Target, a STAS/SEC14 domain-containing protein from Actinomycetota: MAVEVETVGPAQLEWDTGQRRGVLRFVEHGRGGRVEAERLVRRLQGWVGDSAVPYDFLVDCSEIVDVDASWRAIWGEHFRADRDHATLAWFNANPRIQLIVLMFIKGTGVTGQAFATEDEARDWLSGQRVPS
Starting binder, a nanobody: QVQLQESGGGLVQAGDSLRLSCAASGRTISDDIVGWFRQAPGKEREFVAASGSQIVYLDSVKGRFTISRNNAKNTVYLQMNSLKPEDTAVYYCVAILKPPGGSGLFDPDNFYWGQGTQVTVSS

Predicted complex (target, then binder):
């Protein structure tokens, strides 16, 4: 039961190996660009391993100030490839982020939702994992 | 079926004002997230303003642009004051309709764009 952490510039990615859950946060003011996205995506891919095994992914939007087109494209390519196995939830999402997130979900085909609060996002993800 | 129709674009001088309108049809949008994006030639589409649980603006337009709505007309507005040449773009209205049931289930088919209206600001 290990939590792994990778920090690149202002962005931090946590991975809970037992729950197969990633959490992306911005831990300082700054800008997410190509270098940060490439390194974080490579790290996430190493933790996820076999892409056929489901995982979920949380994004904390409380400190997100700006991410550039390269960041969006790199994460978009990753989640498009993993769209059948990844489930995403954004939280602390203001209306700007909600618009951007829905465009991302539509463009990648990944299963995902945006929420005002972390509790709502985590509850939704738990519901996605409940066996029928 | 929801349709969004923008109007109010045109050619103006720097320092002038314009008011863009976005008339929605097919459904009431009073509880939905609405917003404006813009796209200048050769650039990617850029967020301008959104209204939902709160109002959010692009930093470079804060204090100059105001998003508002008239629920009786099912219409969203963007009042643009103190226009600059760098505001030149096609402006698009967008809306995300409130998900049924409130479970946080956004449906990509409930995201709508208008056709765009050109704003040109000359020096």
């Amino acid at each position: 039961m290990a939590v792994e952490v990778e920090t690149v510039g202002p962005a931090q990615l946590e991975w809970d190996t037992g729950q197969r859950r990633g959490v992306l946060r911005f831990v300082e003011h700054g800008r997410g660009g190509r270098v940060e996205a490439e390194r974080l995506v490579r790290r996430l891919q190493g933790w996820v391993g076999d892409s056929a095994v489901p995982y979920d992914f949380l994004v904390d939007c409380s400190e997100i100030v700006d991410v550039d087109a390269s960041w969006r494209a790199i994460w978009g390519e990753h989640f498009r490839a993993d769209r059948d196995h990844a489930t995403l939830a954004w939280f602390n999402a203001n209306p700007r982020i909600q618009l951007i997130v829905l465009m991302f979900i539509k463009g990648t085909g990944v299963t995902g939702q945006a929420f005002a609060t972390e509790d709502e996002a985590r509850d939704w993800l738990s519901g996605q994992r409940v066996p029928s | 079926q929801v349709q969004l129709q923008e109007s109010g674009g045109g050619l103006v001088q720097a320092g002038d004002s314009l008011r863009l309108s976005c008339a929605a049809s097919g459904r009431t949008i009073s509880d939905d997230i609405v917003g404006w994006f813009r796209q200048a030639p050769g650039k990617e589409r850029e967020f301008v303003a959104a209204s939902g649980s709160q109002i959010v603006y692009l930093d470079s337009v804060k204090g100059r642009f105001t998003i508002s709505r008239n629920n009786a007309k099912n219409t969203v507005y963007l009042q643009m004051n103190s226009l600059k040449p760098e505001d030149t773009a096609v402006y698009y209205c967008v809306a995300i309709l409130k998900p049924p049931g409130g479970s946080g289930l956004f449906d990509p088919d409930n995201f709508y764009w208008g056709q765009g209206t050109q704003v040109t600001v000359s020096s």

Both chains are numbered sequentially from their first residue, so the nanobody numbers follow no antibody scheme. Every structure and every change in binding described here comes from a structure prediction model, not from a lab bench, and whether any of these designs really binds is unknown.

The target site is mostly helical. Leu99, Leu102, Met103 and Ile105 give it a greasy centre, with Pro95, Arg96, Gln98 and Lys106 around them. Beside this runs a strand, Gly112 to Phe115, continuing into Ala116. In the starting model, the nanobody's CDR3 covers much of the site: Ile96, Phe106 and Phe111 lie against Leu102, Leu105 against Gln113, and Pro108 against Ile105. Ile33 in CDR1 and Ala50 in CDR2 meet Pro95, while framework residue Glu44 forms a salt bridge with Arg72.

Each step below mutates the working design, meaning the best one so far.

## Step 1: positions 106, 107 and 108

The mutations are phenylalanine 106 to leucine, aspartate 107 to leucine and proline 108 to glycine, all in CDR3. Together they are predicted to impair binding severely, and the working design stays as it is. Phe106 had rested on the target's Leu102 and Ala114, with a backbone hydrogen bond to Gln113; Leu106 only grazes Gln113. Leu107 gains Gly112, but Gly108 loses Ile105, and the binder's Phe111 lets go of Leu99 and Met103. The smaller side chains at 106 and 108 probably fill the site less well, though the three mutations can't be separated.

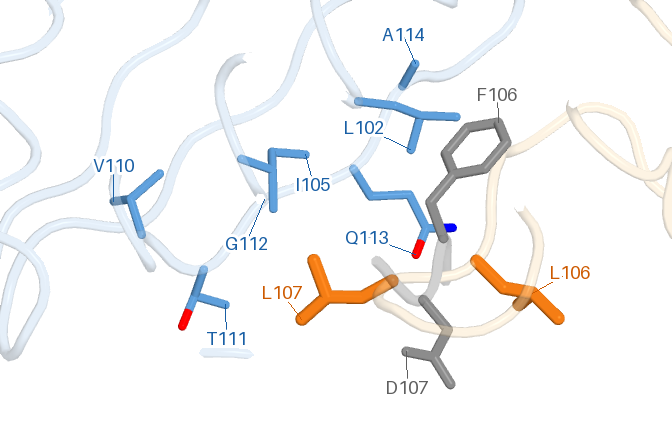
Phenylalanine 106 to leucine and aspartate 107 to leucine, with the old side chains in gray, the new ones in orange and target residues including Leu102, Gln113 and Ala114 in blue. The close-ups each come from a single predicted structure, whose polar contacts are dashed; a bond that most other predictions lack is treated as absent in the text.

## Step 2: positions 50 and 106

Here alanine 50 in CDR2 becomes glycine, and phenylalanine 106 in CDR3 becomes alanine. The pair is expected to be a much weaker binder, so neither mutation is kept. Ala50 had touched the target's Pro95, and Phe106 had covered Leu102 and Ala114. The model finds no arrangement it trusts for the variant, so there are no new contacts to read. Both mutations trim nonpolar surface, which plausibly hurts at a greasy site, but their shares are unknown.

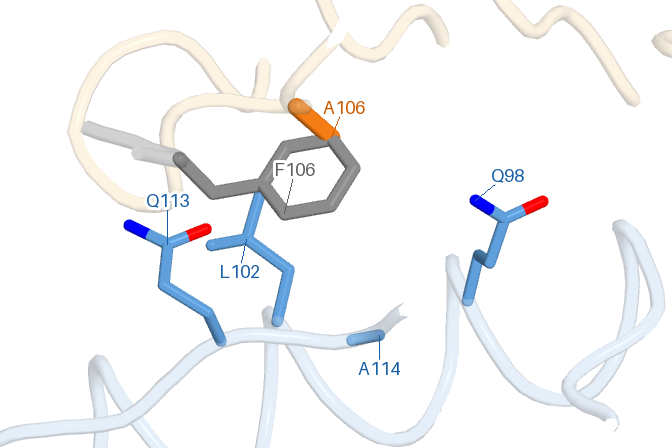
Phenylalanine 106 to alanine, with the variant laid onto the earlier design's pose near target residues Gln98, Leu102, Gln113 and Ala114.

## Step 3: positions 105 and 107

Two CDR3 neighbours change: leucine 105 to glutamine and aspartate 107 to tryptophan. This is predicted to impair binding, and the working design is unchanged. Gln105 moves from the target's Gln113 to Phe115, while Trp107 takes up Gln113. Elsewhere, Asp59 gains a salt bridge with Arg31, Phe47 reaches Leu99 and Ile96 reaches Gln98. Against that, Phe106 loses Leu102, Ile33 loses Leu99 and Glu44 loses its salt bridge with Arg72. Perhaps the bulky tryptophan pushes its neighbours out of place.

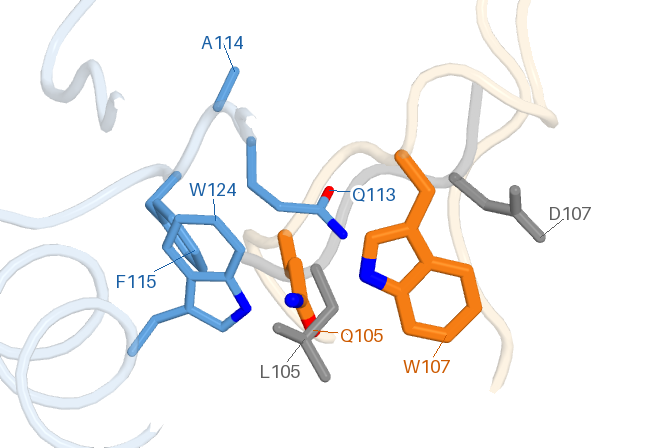
Leucine 105 to glutamine and aspartate 107 to tryptophan, with the old binder laid onto the new pose beside target residues Gln113, Ala114, Phe115 and Trp124.

## Step 4: positions 52, 105 and 108

This step combines glycine 52 to arginine in CDR2 with leucine 105 to lysine and proline 108 to glycine in CDR3. The result is expected to be a far weaker binder, and the working design carries on without it. Gly52 had made only slight contact with the target's Pro95, Leu105 had sat on Gln113 and Pro108 on Ile105. No trustworthy pose emerges for the variant. One plausible cost is burying lysine's charge where leucine made a nonpolar contact, but the other two mutations may matter as much.

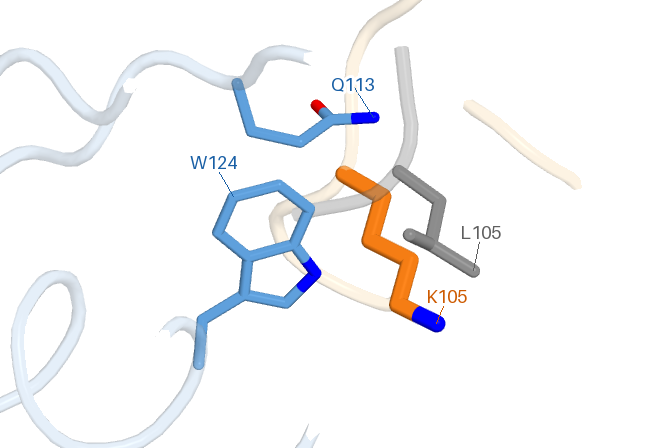
Leucine 105 to lysine, with the variant laid onto the earlier design's pose near target residues Gln113 and Trp124.

## Step 5: positions 54, 106 and 111

The mutations are glutamine 54 to glutamate in CDR2, and phenylalanine 106 to tyrosine and phenylalanine 111 to leucine in CDR3. Together they are predicted to improve binding, and all three enter the working design. Glu54 stays on the target's Pro95. Tyr106 keeps Leu102 and Ala114, adds Gln98, and swaps its backbone hydrogen bond to Gln113 for a backbone-to-backbone one with Ala114. Leu111 holds Leu102 and Met103 but gives up Leu99. Asp59 also gains a salt bridge with Arg31, and Ile96 reaches Gln98. The wider contact may explain the gain; no single mutation can claim it.

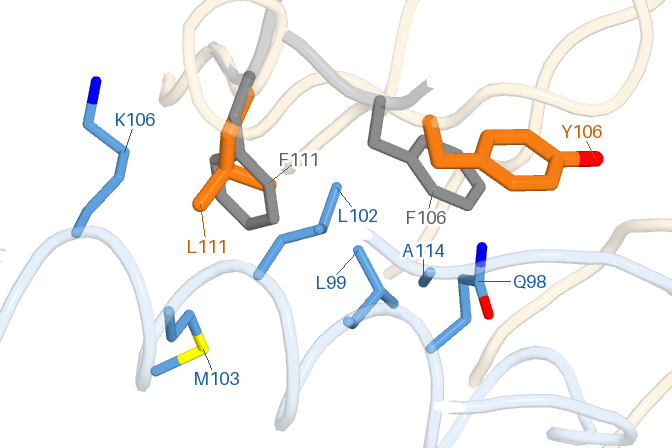
Phenylalanine 106 to tyrosine and phenylalanine 111 to leucine, with the old binder laid onto the new pose around target residues Gln98, Leu99, Leu102, Met103 and Ala114.

## Step 6: positions 35 and 111

Glycine 35 in CDR1 becomes asparagine, and leucine 111 in CDR3 becomes serine. Binding is predicted to be impaired severely, and the working design stands. Gly35 had grazed the target's Leu99, while Leu111 had rested on Leu102 and Met103. The variant has no reliable pose. Serine is small and polar, so it is probably a poor partner for those two nonpolar residues, although the asparagine could be contributing too.

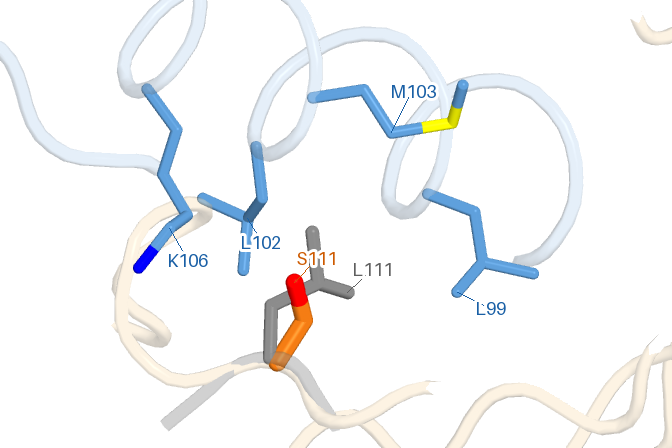
Leucine 111 to serine, with the variant laid onto the earlier design's pose near target residues Leu99, Leu102, Met103 and Lys106.

## Step 7: positions 33 and 50

Isoleucine 33 in CDR1 changes to leucine, and alanine 50 in CDR2 changes to serine. The variant is expected to be a much weaker binder and is set aside. Leu33 still rests on the target's Pro95, Gln98 and Leu99, just as Ile33 did. Ser50 has only light contact with Pro95, Arg96 and Leu99, where Ala50 sat firmly on Pro95. Phe47 gains Leu99, and Val56 trades Asn94 for Pro95. Serine's polarity may suit Pro95 less well, but these contacts don't fully explain so large a drop.

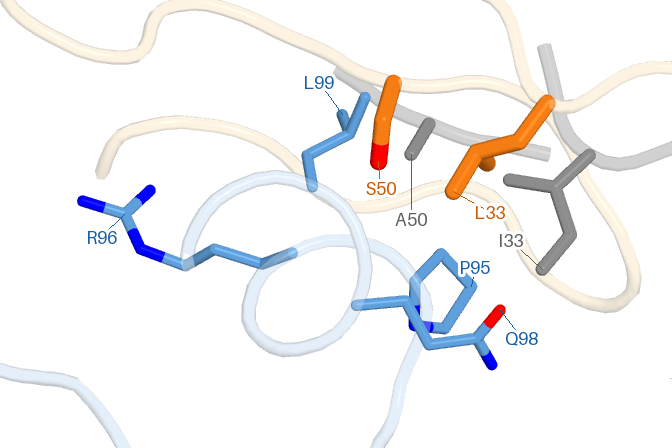
Isoleucine 33 to leucine and alanine 50 to serine, near target residues Pro95, Arg96, Gln98 and Leu99.

## Step 8: positions 52 and 109

Glycine 52 in CDR2 becomes valine, and aspartate 109 in CDR3 becomes histidine. Together they are predicted to impair binding severely, leaving the working design as it was. Gly52 had only brushed the target's Pro95, and Asp109 had no lasting contact. The variant gives no dependable pose. Valine may be too bulky for a spot that glycine occupies so close to the target, though the histidine can't be ruled out as a cause.

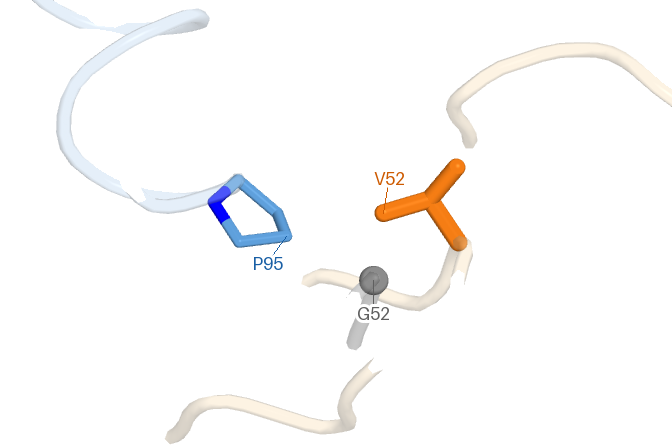
Glycine 52 to valine, near target residue Pro95.

## Step 9: positions 96 and 111

Both mutations are in CDR3: isoleucine 96 to glycine and leucine 111 to glutamine. The pair is expected to be a weaker binder, so the working design doesn't change. Ile96 had covered the target's Gln98, Leu99 and Leu102; Gly96 merely brushes the two leucines. Gln111 hydrogen-bonds through its side chain to the backbone of Leu102 and reaches Lys106, but loses Met103. Leu105 shifts from Gln113 to Ala114 and Ala116, forming a backbone-to-backbone hydrogen bond with Ala114 while Tyr106 loses its own. Glycine has no side chain to cover the leucines, which probably accounts for part of the loss.

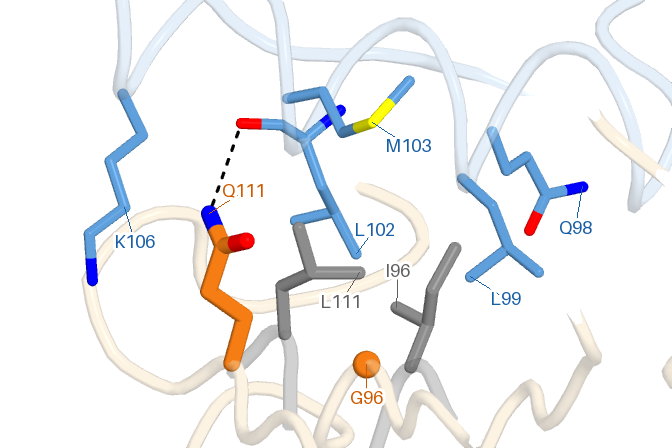
Leucine 111 to glutamine and isoleucine 96 to glycine, near target residues Gln98, Leu99, Leu102, Met103 and Lys106.

## Step 10: positions 33, 106 and 109

Isoleucine 33 in CDR1 turns into histidine, while in CDR3 tyrosine 106 turns into tryptophan and aspartate 109 into glutamate. This is predicted to impair binding severely, and none of it is carried forward. His33 keeps the target's Pro95 and Gln98 but loses Leu99. Trp106 keeps Gln98 and Ala114 but loses Leu102 and the backbone hydrogen bond with Ala114. Position 109 has no lasting contact before or after. Tryptophan may simply be too large for the space tyrosine fills, but the histidine could also be to blame.

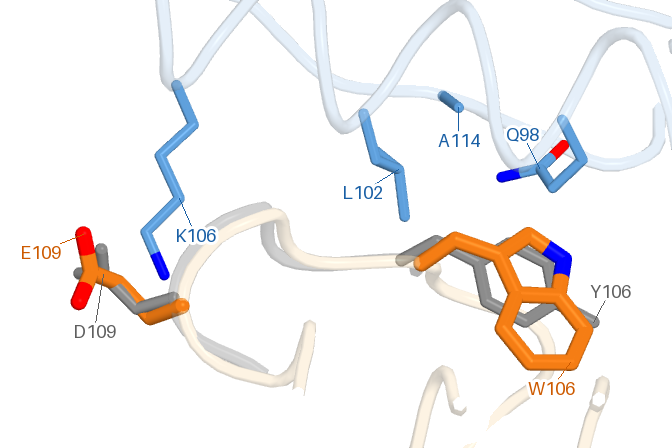
Tyrosine 106 to tryptophan and aspartate 109 to glutamate, near target residues Gln98, Leu102, Lys106 and Ala114.

## Step 11: positions 108 and 111

Two CDR3 residues, proline 108 and leucine 111, both become isoleucine. The variant is expected to be a far weaker binder, and the working design remains in place. Ile108 leaves the target's Ile105 for Lys106. Ile111 keeps Leu102 but loses Met103, and Tyr106 no longer rests on Ala114. Isoleucine is as greasy as leucine but branches differently, so shape rather than polarity may be the problem at 111; the change at 108 clouds that reading.

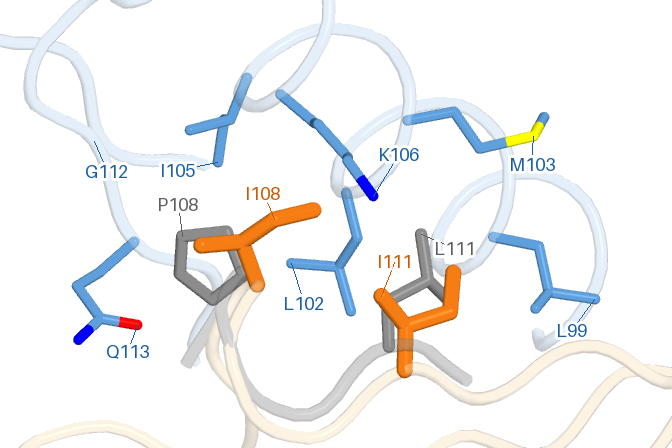
Proline 108 to isoleucine and leucine 111 to isoleucine, near target residues Leu99, Leu102, Met103, Ile105 and Lys106.

## Step 12: positions 94 and 105

In CDR3, valine 94 becomes arginine and leucine 105 becomes asparagine. Predicted binding is essentially unchanged, and the working design is retained. Val94 had rested on the target's Leu99; Arg94 makes only light contact with Leu99 and Met103. Asn105 stays on Phe115 and hydrogen-bonds to Gln113, where Leu105 had packed against both. Asp107 picks up Gln113, while Glu44 loses its salt bridge with Arg72 and Val56 loses Asn94. Asparagine's polar side chain plausibly suits Gln113, helping to offset the losses.

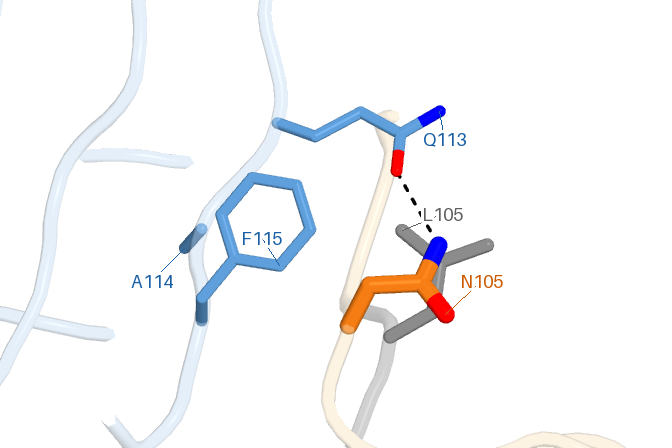
Leucine 105 to asparagine, near target residues Gln113, Ala114 and Phe115.

## Step 13: positions 108 and 111

Proline 108 to methionine and leucine 111 to tryptophan are the mutations, both in CDR3. They are predicted to impair binding severely, and the working design is kept. Pro108 had sat on the target's Ile105, and Leu111 on Leu102 and Met103. The model commits to no pose for the variant. Tryptophan is much larger than leucine and may not fit between its neighbours, but losing the proline may count as well.

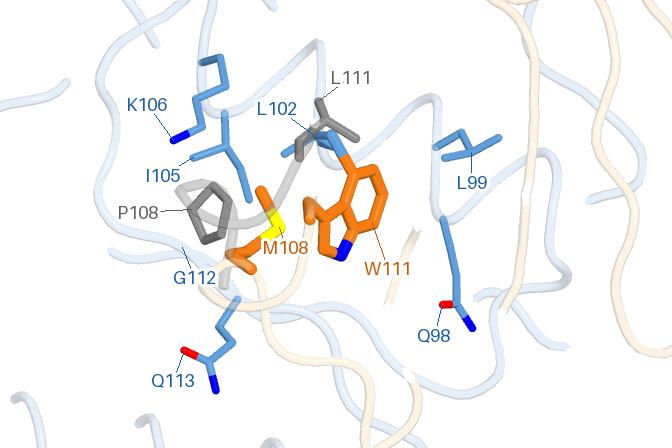
Proline 108 to methionine and leucine 111 to tryptophan, near target residues Leu99, Leu102, Ile105, Lys106 and Gln113.

## Step 14: positions 28 and 98

Threonine 28 in CDR1 becomes serine, and lysine 98 in CDR3 becomes valine. The pair is predicted to improve binding, and both mutations join the working design. Neither position has a lasting contact with the target, before or after. What changes lies elsewhere: Tyr106 extends onto Phe115 and Ala116, while Glu44 loses its salt bridge with Arg72. The contacts don't show how the two mutations bring this about, or which of them matters.

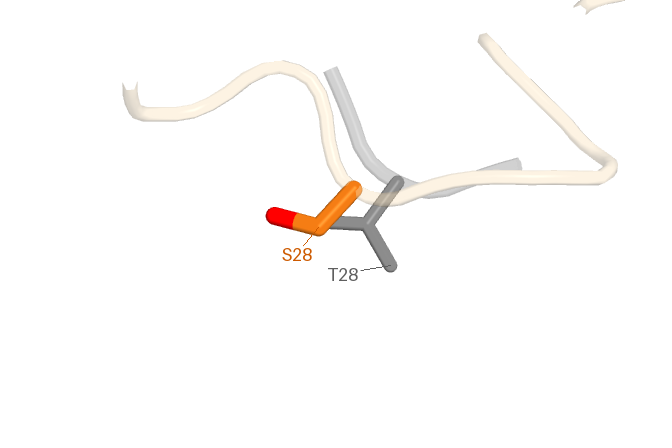
Threonine 28 to serine, with no target residue close enough to be drawn.

## Step 15: positions 100 and 106

Again in CDR3, proline 100 becomes arginine and tyrosine 106 becomes phenylalanine. The result is expected to be a stronger binder, and the working design takes on both. Arg100 makes no lasting contact, like the proline before it. Phe106 keeps everything Tyr106 had: the target's Gln98, Leu102, Ala114, Phe115 and Ala116, plus the backbone-to-backbone hydrogen bond with Ala114. New backbone hydrogen bonds run from Tyr57 to Arg96 and from Gly104 to Glu120. These may underlie the gain, though which mutation prompts them is unclear.

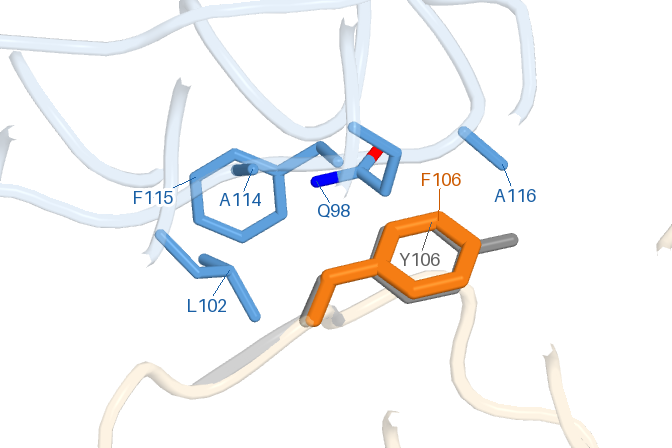
Tyrosine 106 to phenylalanine, near target residues Gln98, Leu102, Ala114, Phe115 and Ala116.

## Step 16: positions 58 and 106

Leucine 58 in CDR2 becomes alanine, and phenylalanine 106 in CDR3 becomes tyrosine. Predicted binding holds level, so the working design is not replaced. Ala58 grazes the target's Arg96 just as Leu58 did, and Tyr106 reproduces every contact of Phe106. The likely reading is that the aromatic ring at 106 does the work and the hydroxyl adds little.

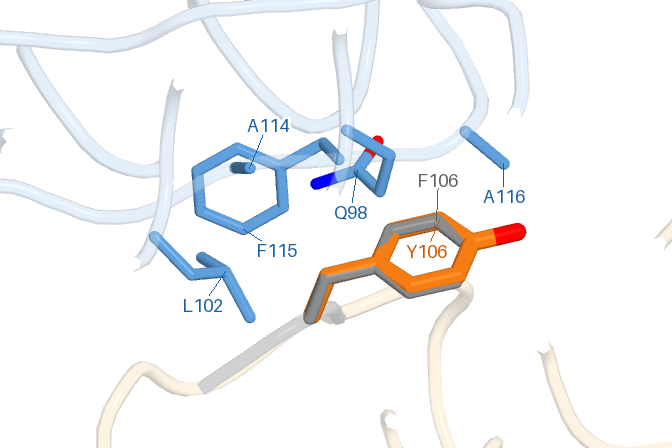
Phenylalanine 106 to tyrosine, near target residues Gln98, Leu102, Ala114, Phe115 and Ala116.

## Step 17: positions 57 and 107

Tyrosine 57 in CDR2 and aspartate 107 in CDR3 both become serine. The double mutant is predicted to impair binding, and the working design stays put. Ser57 only skims the target's Arg96, without the backbone hydrogen bond Tyr57 made there. Ser107 has the same light contact with Leu102 and Gln113 as Asp107. The lost hydrogen bond is the clearest candidate for the cause, but aspartate's missing charge could play a part.

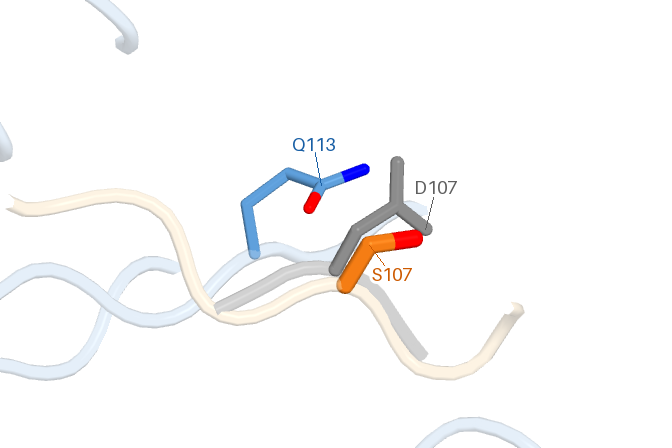
Aspartate 107 to serine, near target residue Gln113.

## The best design

The best design overall is the one reached at step 15, predicted to be a far stronger binder than the start. It differs by serine 28, glutamate 54, valine 98, arginine 100 and leucine 111; position 106 is back to its original phenylalanine.

Final binder: QVQLQESGGGLVQAGDSLRLSCAASGRSISDDIVGWFRQAPGKEREFVAASGSEIVYLDSVKGRFTISRNNAKNTVYLQMNSLKPEDTAVYYCVAILVPRGGSGLFDPDNLYWGQGTQVTVSS

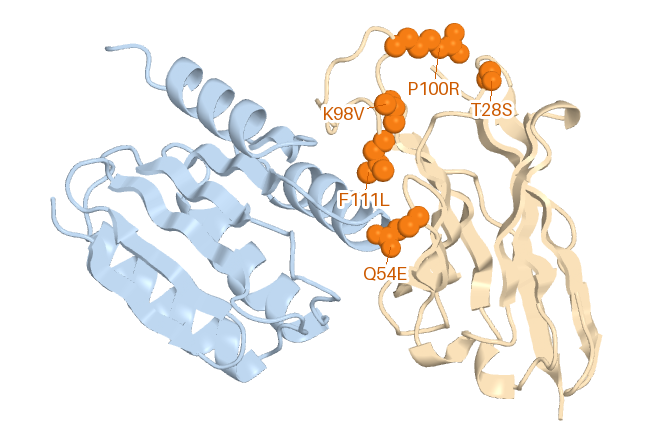
The whole final complex, with the target in pale blue, the binder in pale orange and the side chains that differ from the start as orange spheres.

## What this target wants from a binder

The predictions favor a greasy CDR3 over the target's Leu99, Leu102 and Met103. Position 106 wants a phenylalanine or tyrosine ring; leucine, alanine and tryptophan all appear in much weaker combinations. At 111, leucine does best in the company it was tried in, while serine, glutamine, isoleucine and tryptophan all sit in weaker variants. Isoleucine 96 covers the same patch, and its one replacement, glycine, comes with a loss.

Proline 108 is best left alone: glycine, isoleucine and methionine there all accompany large losses, though never as single mutations. Position 105, facing Gln113 and Phe115, is more forgiving. Leucine works and asparagine is tolerated, but glutamine and lysine appear in weaker designs.

Around Pro95 and Arg96, the predictions favor a small nonpolar alanine at 50, glycine at 52 and tyrosine at 57, whose backbone bonds to Arg96. Isoleucine 33 also looks worth keeping, although its replacements were always tested alongside other changes. Aspartate 59 can add a salt bridge with Arg31, whereas the one from Glu44 to Arg72 looks dispensable, since the design improves at step 14 despite losing it.

The things to avoid are bulk at 52, oversized rings at 106 and 111, and small or polar replacements in the greasy centre. Finally, residues that never touch the target, such as 28, 98 and 100, can still accompany predicted gains, and the contacts alone don't say why.